# A nanobody against the H/ACA RNA-protein complex protein Gar1

The target was Gar1 from the TACK group: MGESLTLLGSTLHLSKSNMLIVRGTRKVPKIGDPVYDNKSRTIGIIYDIIGPVSSPYIVIKPSSDLTPHDLRRLKKVYVKSPLKDIRRKRR

The starting nanobody, numbered sequentially, was: QVQLVESGGGVVQAGGSLRLSCAASGSTSNINLMAWYRQAPGNVRRLVAAIFVSDGTANYEDSVRGRFTISRDNAENTVSLQMNSLKPEDTAIYYCNVNSVDRRRMEVNPSWGQGTQVTVSS

All structures and binding changes described here were predicted by computation, not measured.

## Trial 1: isoleucine in place of Leu33

Leu33, in the nanobody's CDR1, lay against target Tyr36. Isoleucine was predicted to be advantageous over the starting design and was carried forward in the best design so far, called the reference. It kept the Tyr36 contact and reached target Ser40, as did nanobody Phe52. Branching nearer the backbone probably suited this surface.

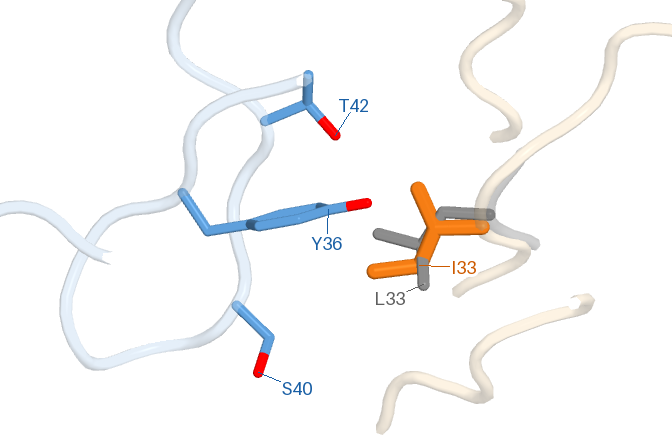
Isoleucine in place of Leu33 near target Tyr36, Ser40 and Thr42, with the old side chain gray, the new one orange and target residues blue. In every panel, a dashed line is a polar contact in that particular model; the description keeps to bonds found in a majority of the models.

## Trial 2: leucine in place of Arg103

Arg103, in CDR3, touched target Gly32, hydrogen-bonded to its backbone and formed a salt bridge with target Asp33. The prediction for leucine was damaging, and the reference stood. The nanobody docked differently, with Leu103 against target Ile50 and Gly51. Arginine's polar contacts may have helped position this particular design.

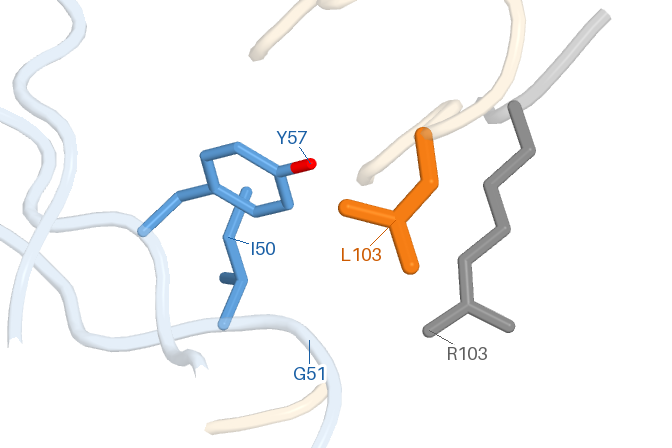
Leucine in place of Arg103 near target Ile50, Gly51 and Tyr57, with the old binder laid onto the new pose.

## Trial 3: serine in place of Thr57

In CDR2, Thr57 rested on target Ser4 and hydrogen-bonded to both it and target Lys80. Serine was predicted to be tolerated, with no clear gain, and was not adopted. The hydrogen bonds survived, although the packing on Ser4 was lost and nanobody Phe52 left target Ser40. The hydroxyl apparently mattered more than the methyl group.

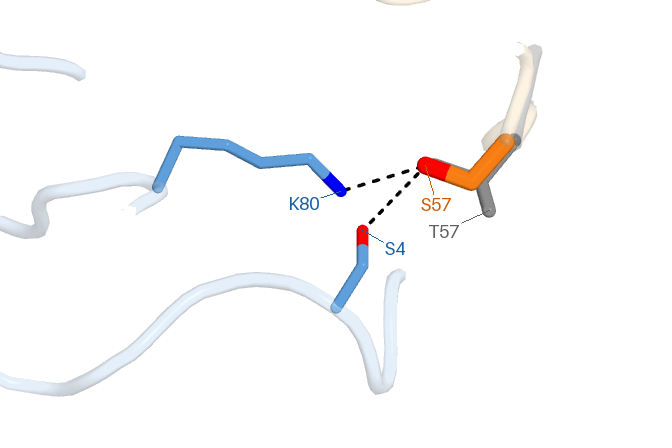
Serine in place of Thr57 near target Ser4 and Lys80.

## Trial 4: isoleucine in place of Asn32

Asn32, in CDR1, touched target Pro34 and hydrogen-bonded to target Tyr36. Predicted to be advantageous, the edit entered the reference. Ile32 kept the Pro34 contact without the hydrogen bond, suggesting that a nonpolar side chain suited the proline ring. Changes elsewhere may have contributed: nanobody Glu107 met target Lys61 and nanobody Trp112 hydrogen-bonded to target Asp65, while Ile33 and Arg103 lost their packing on target Ser40 and Gly32, respectively.

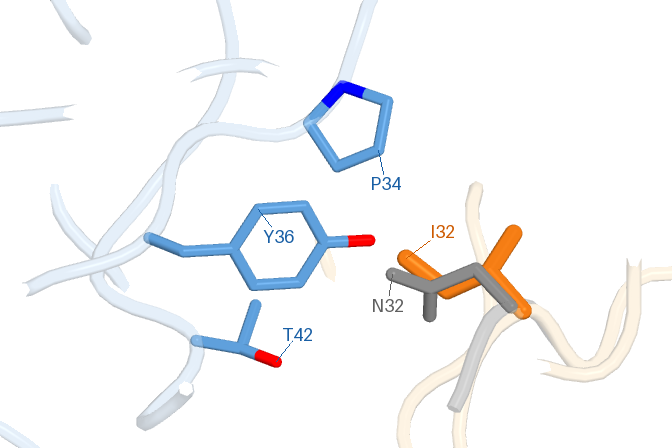
Isoleucine in place of Asn32 near target Pro34, Tyr36 and Thr42.

## Trial 5: phenylalanine in place of Ile32, serine in place of Thr57, tyrosine in place of Arg103

Nanobody Ile32 touched target Pro34, Thr57 hydrogen-bonded to target Lys80, and Arg103 held its polar links to target Gly32 and Asp33. Together the edits were predicted to be advantageous, and all three passed into the reference.

Phe32 spread across target Pro34, Tyr36 and Thr42, and Ser57 kept the Lys80 bond. Tyr103 only grazed Gly32, while nanobody Val101 and Met106 loosened from target Pro34 and Gly32, respectively. The broad aromatic contact was a plausible source of the gain, but no variant isolated it.

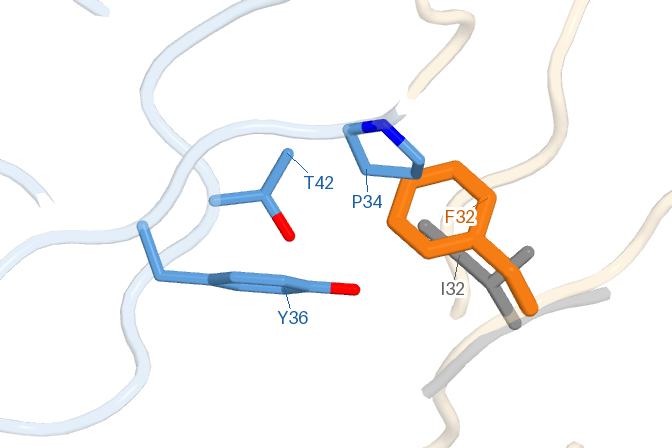
Phenylalanine in place of Ile32 near target Pro34, Tyr36 and Thr42.

## Trial 6: aspartate in place of Asn99

Asn99, in CDR3, sat against target Thr42. Aspartate was predicted to be severely damaging and was discarded. No reliable docking emerged. Since the two side chains are similar in shape, the likely cost was a partly buried negative charge or the loss of the amide's hydrogen-bond donor.

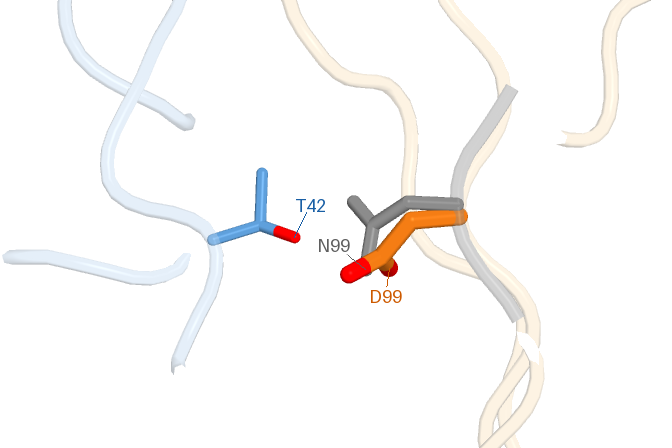
Aspartate in place of Asn99 near target Thr42, laid onto the earlier pose.

## Trial 7: serine in place of Asp55, arginine in place of Ser57, leucine in place of Val101

In CDR2, Asp55 formed a salt bridge with target Lys80, and Ser57 hydrogen-bonded to it. Val101, in CDR3, brushed target Gly32, Pro34 and Ile45. The set was rejected, its predicted effect being highly damaging. The nanobody could not be placed with confidence. Removing a negative charge and adding a positive one beside Lys80 may have been responsible, though the edits were not separated here.

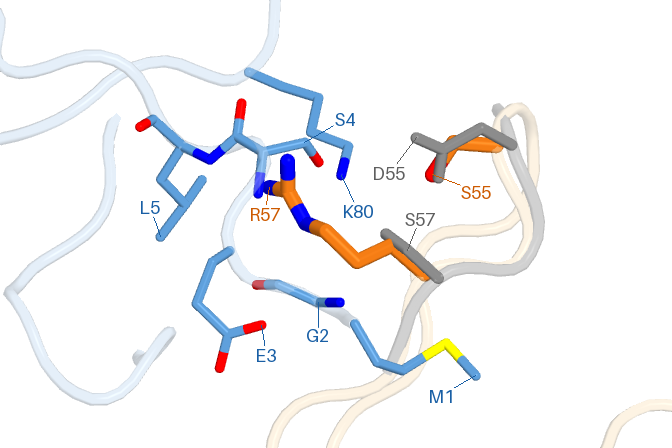
Arginine in place of Ser57 and serine in place of Asp55 near target Met1 to Leu5 and Lys80, laid onto the earlier pose.

## Trial 8: arginine in place of Ser57

This trial changed only Ser57, the hydrogen-bond partner of target Lys80. Arginine alone was predicted to be severely damaging and was dropped. Docking was again uncertain, so this edit could have sufficed to explain the preceding result. A site that accepted threonine and serine probably could not take a long cation beside a lysine.

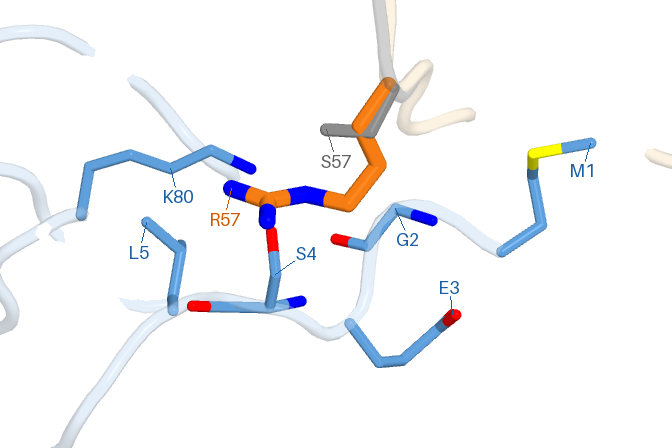
Arginine in place of Ser57 near target Met1 to Leu5 and Lys80, laid onto the earlier pose.

## Trial 9: methionine in place of Phe32, leucine in place of Ile33, tyrosine in place of Val108

Nanobody Phe32 covered target Pro34, Tyr36 and Thr42, and Ile33 adjoined Tyr36. Val108, in CDR3, nestled against target Thr42, Gly44 and Ser63. A strongly damaging prediction left the reference unchanged. No dependable complex was modelled. The edits removed an aromatic ring, reversed an earlier gain and enlarged a packed side chain, and any of these could have contributed.

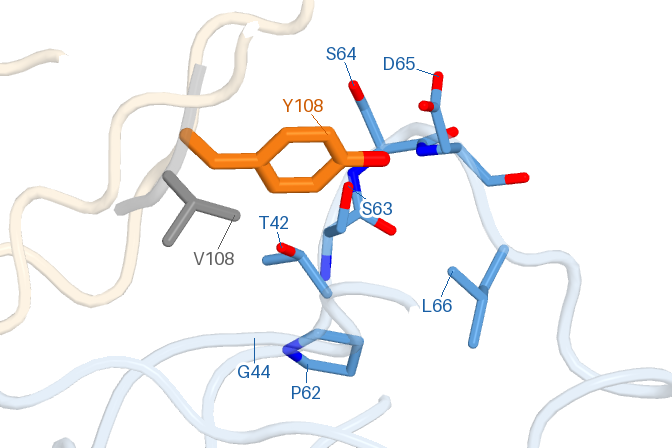
Tyrosine in place of Val108 near target Thr42, Gly44 and Pro62 to Leu66, laid onto the earlier pose.

## Trial 10: tyrosine in place of Glu107

Glu107, in CDR3, lay along target Lys61 and formed a salt bridge with it. Tyrosine was predicted to be very damaging and was not kept. The nanobody shifted, bringing Tyr107 onto target Gly51 and Pro52, and nanobody Arg105 lost its backbone hydrogen bond to Lys61. The charge pair had probably held the loop in register.

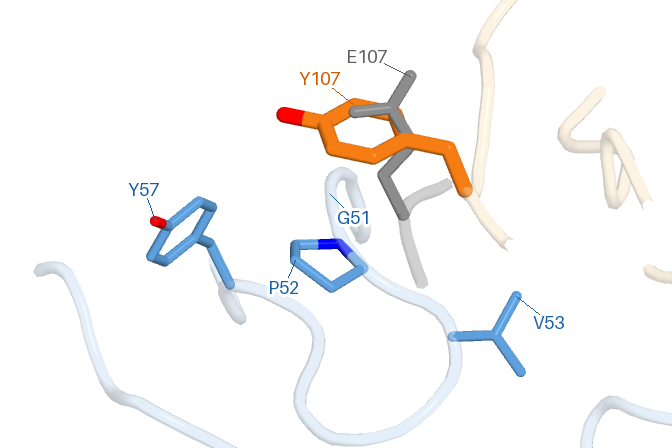
Tyrosine in place of Glu107 near target Gly51, Pro52, Val53 and Tyr57, with the old binder laid onto the new pose.

## Trial 11: histidine in place of Val101

Nanobody Val101 made only glancing contact with target Gly32, Pro34 and Ile45. For histidine the prediction was severely damaging, so valine stayed. No trustworthy pose was found. The sparse contacts did not explain this, although a larger, polar ring might fit poorly in a mostly nonpolar space.

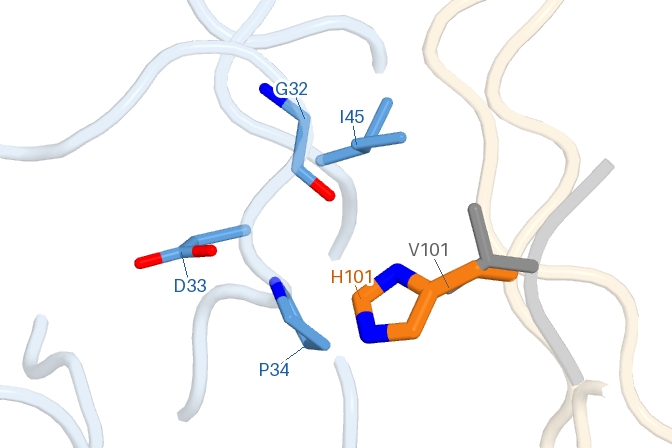
Histidine in place of Val101 near target Gly32, Asp33, Pro34 and Ile45, laid onto the earlier pose.

## Trial 12: glycine in place of Ser54, tryptophan in place of Tyr103, arginine in place of Pro110

Ser54, in CDR2, skimmed target Lys80. In CDR3, Tyr103 grazed target Gly32 and Pro110 rested on target Asp65. The combination, predicted to be highly damaging, was set aside. Its placement was unresolved. Adding glycine and removing proline might have loosened both loops, but no single edit could be blamed.

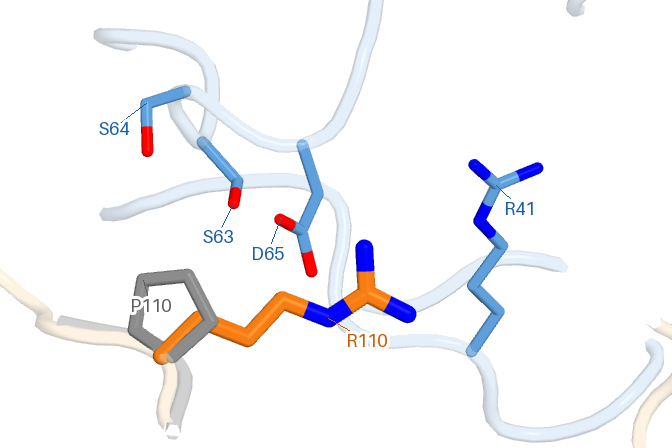
Arginine in place of Pro110 near target Arg41, Ser63, Ser64 and Asp65, laid onto the earlier pose.

## Trial 13: tyrosine in place of Val108

Val108, lodged against target Thr42, Gly44 and Ser63, was now changed alone. The edit was predicted to be strongly damaging, and the reference stood.

Tyr108 kept those neighbors and added hydrogen bonds to Ser63 and the Thr42 backbone. However, nanobody Asn99 traded packing on Thr42 for a hydrogen bond, Ile33 left target Tyr36, and Pro110 left target Asp65. The large ring seemed to prop the surfaces apart, at a cost the new bonds did not repay.

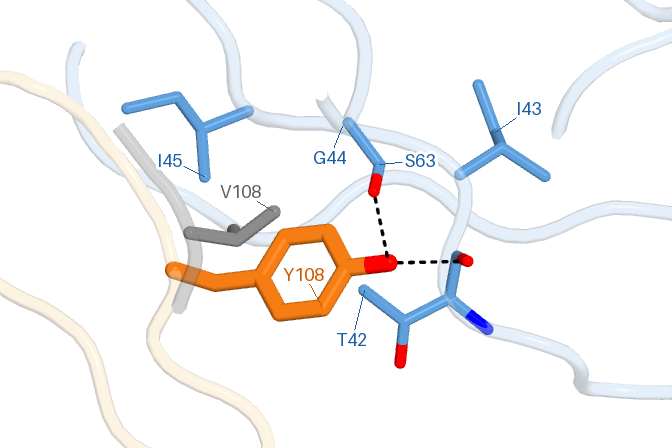
Tyrosine in place of Val108 near target Thr42 to Ile45 and Ser63.

## Trial 14: phenylalanine in place of Ala50

Ala50, in CDR2, lay just within reach of target Ser40. Phenylalanine drew a severely damaging prediction and was rejected. The complex could not be modelled reliably, perhaps because a gap that admitted a methyl group had no room for a ring.

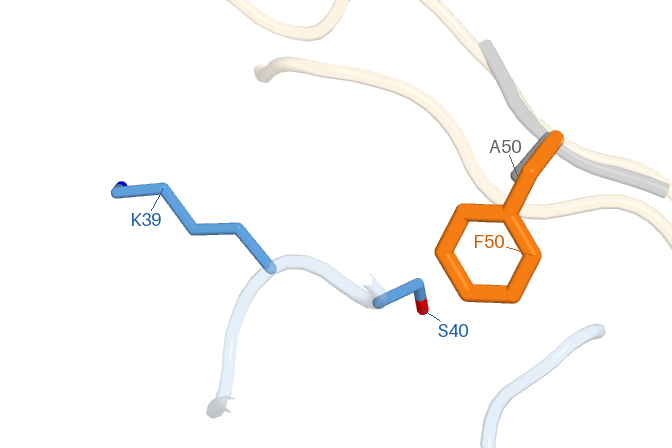
Phenylalanine in place of Ala50 near target Lys39 and Ser40, laid onto the earlier pose.

## Trial 15: leucine in place of Tyr103

Nanobody Tyr103 had only faint contact with target Gly32. Leucine was predicted to be tolerated, an essentially neutral change, and tyrosine was retained. Leu103 settled against Gly32. The same residue had fared worse in trial 2, so the intervening edits may have made the pose less dependent on this position.

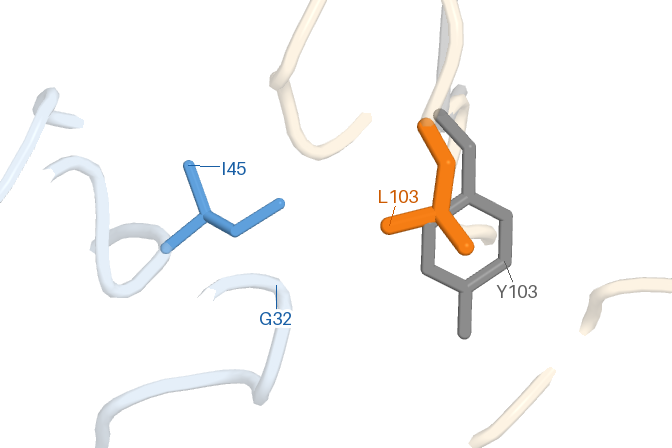
Leucine in place of Tyr103 near target Gly32 and Ile45.

## Trial 16: proline in place of Asp55

Nanobody Asp55 supplied the salt bridge to target Lys80. Proline was predicted to be very damaging and was not adopted. The nanobody moved, Pro55 met target His13, and nanobody Ile33 lost target Tyr36. Either the missing charge or proline's constraint on the CDR2 backbone could have caused the shift.

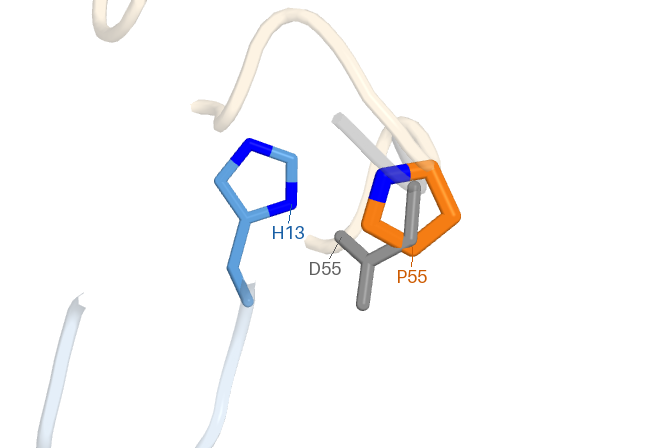
Proline in place of Asp55 near target His13, with the old binder laid onto the new pose.

## Trial 17: lysine in place of Asn59, tryptophan in place of Arg105, glutamate in place of Met106

Asn59, in CDR2, hydrogen-bonded to target Ser40. In CDR3, the Arg105 backbone bonded to target Lys61, and Met106 leaned on target Tyr47. These edits were predicted to be severely damaging and were discarded. No convincing pose remained. Losing the amide or setting a carboxylate against an aromatic face might have been costly, but the individual effects were unknown.

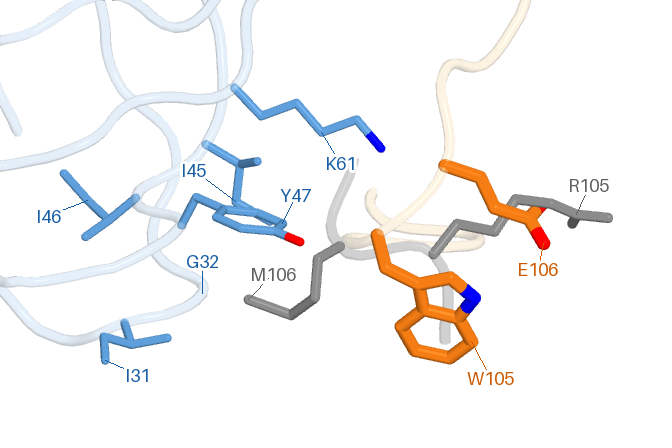
Glutamate in place of Met106 and tryptophan in place of Arg105 near target Ile31, Gly32, Ile45 to Tyr47 and Lys61, laid onto the earlier pose.

## The final design

The best design came from trial 5 and differed from the start by Phe32, Ile33, Ser57 and Tyr103. Its interface was modelled with confidence, and its predicted binding was far better than the starting nanobody's.

Its sequence was: QVQLVESGGGVVQAGGSLRLSCAASGSTSNIFIMAWYRQAPGNVRRLVAAIFVSDGSANYEDSVRGRFTISRDNAENTVSLQMNSLKPEDTAIYYCNVNSVDYRRMEVNPSWGQGTQVTVSS

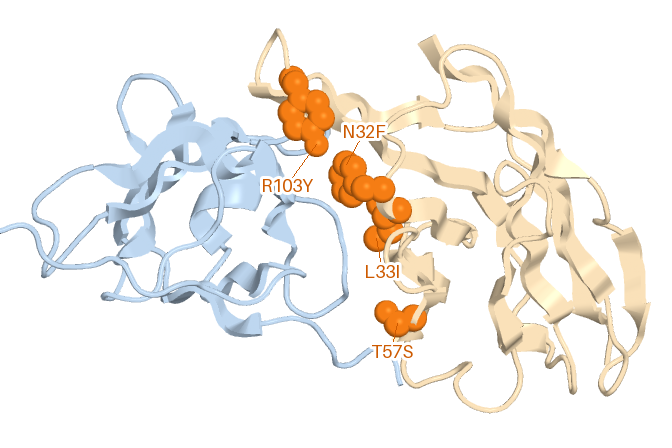
The final complex, with the target pale blue, the binder pale orange and side chains that differ from the start as orange spheres.

## What the predictions favored

On the patch formed by target Pro34, Tyr36 and Thr42, the predictions favored nonpolar CDR1 side chains: isoleucine at 33 and a hydrophobic residue at 32, where phenylalanine belonged to the best combination. Nanobody Phe52 added contact with target Leu5, Tyr36, Ser40 and Lys80.

The target's lysines were best met by acidic nanobody residues, Asp55 for Lys80 and Glu107 for Lys61, with a small hydroxyl side chain at 57 also serving Lys80. Around target Thr42, neutral Asn99 and compact Val108 were preferred. The nanobody's Asn59, Arg105 backbone, Met106, Pro110 and Trp112 completed the interface, though none was tested alone. Position 103 accepted tyrosine or leucine in the final background.

The predictions argued against removing either salt bridge to the lysines, against arginine at 57 or aspartate at 99, and against rings at 50, 101 or 108, where even a light contact or a new hydrogen bond did not mean that a larger side chain would fit.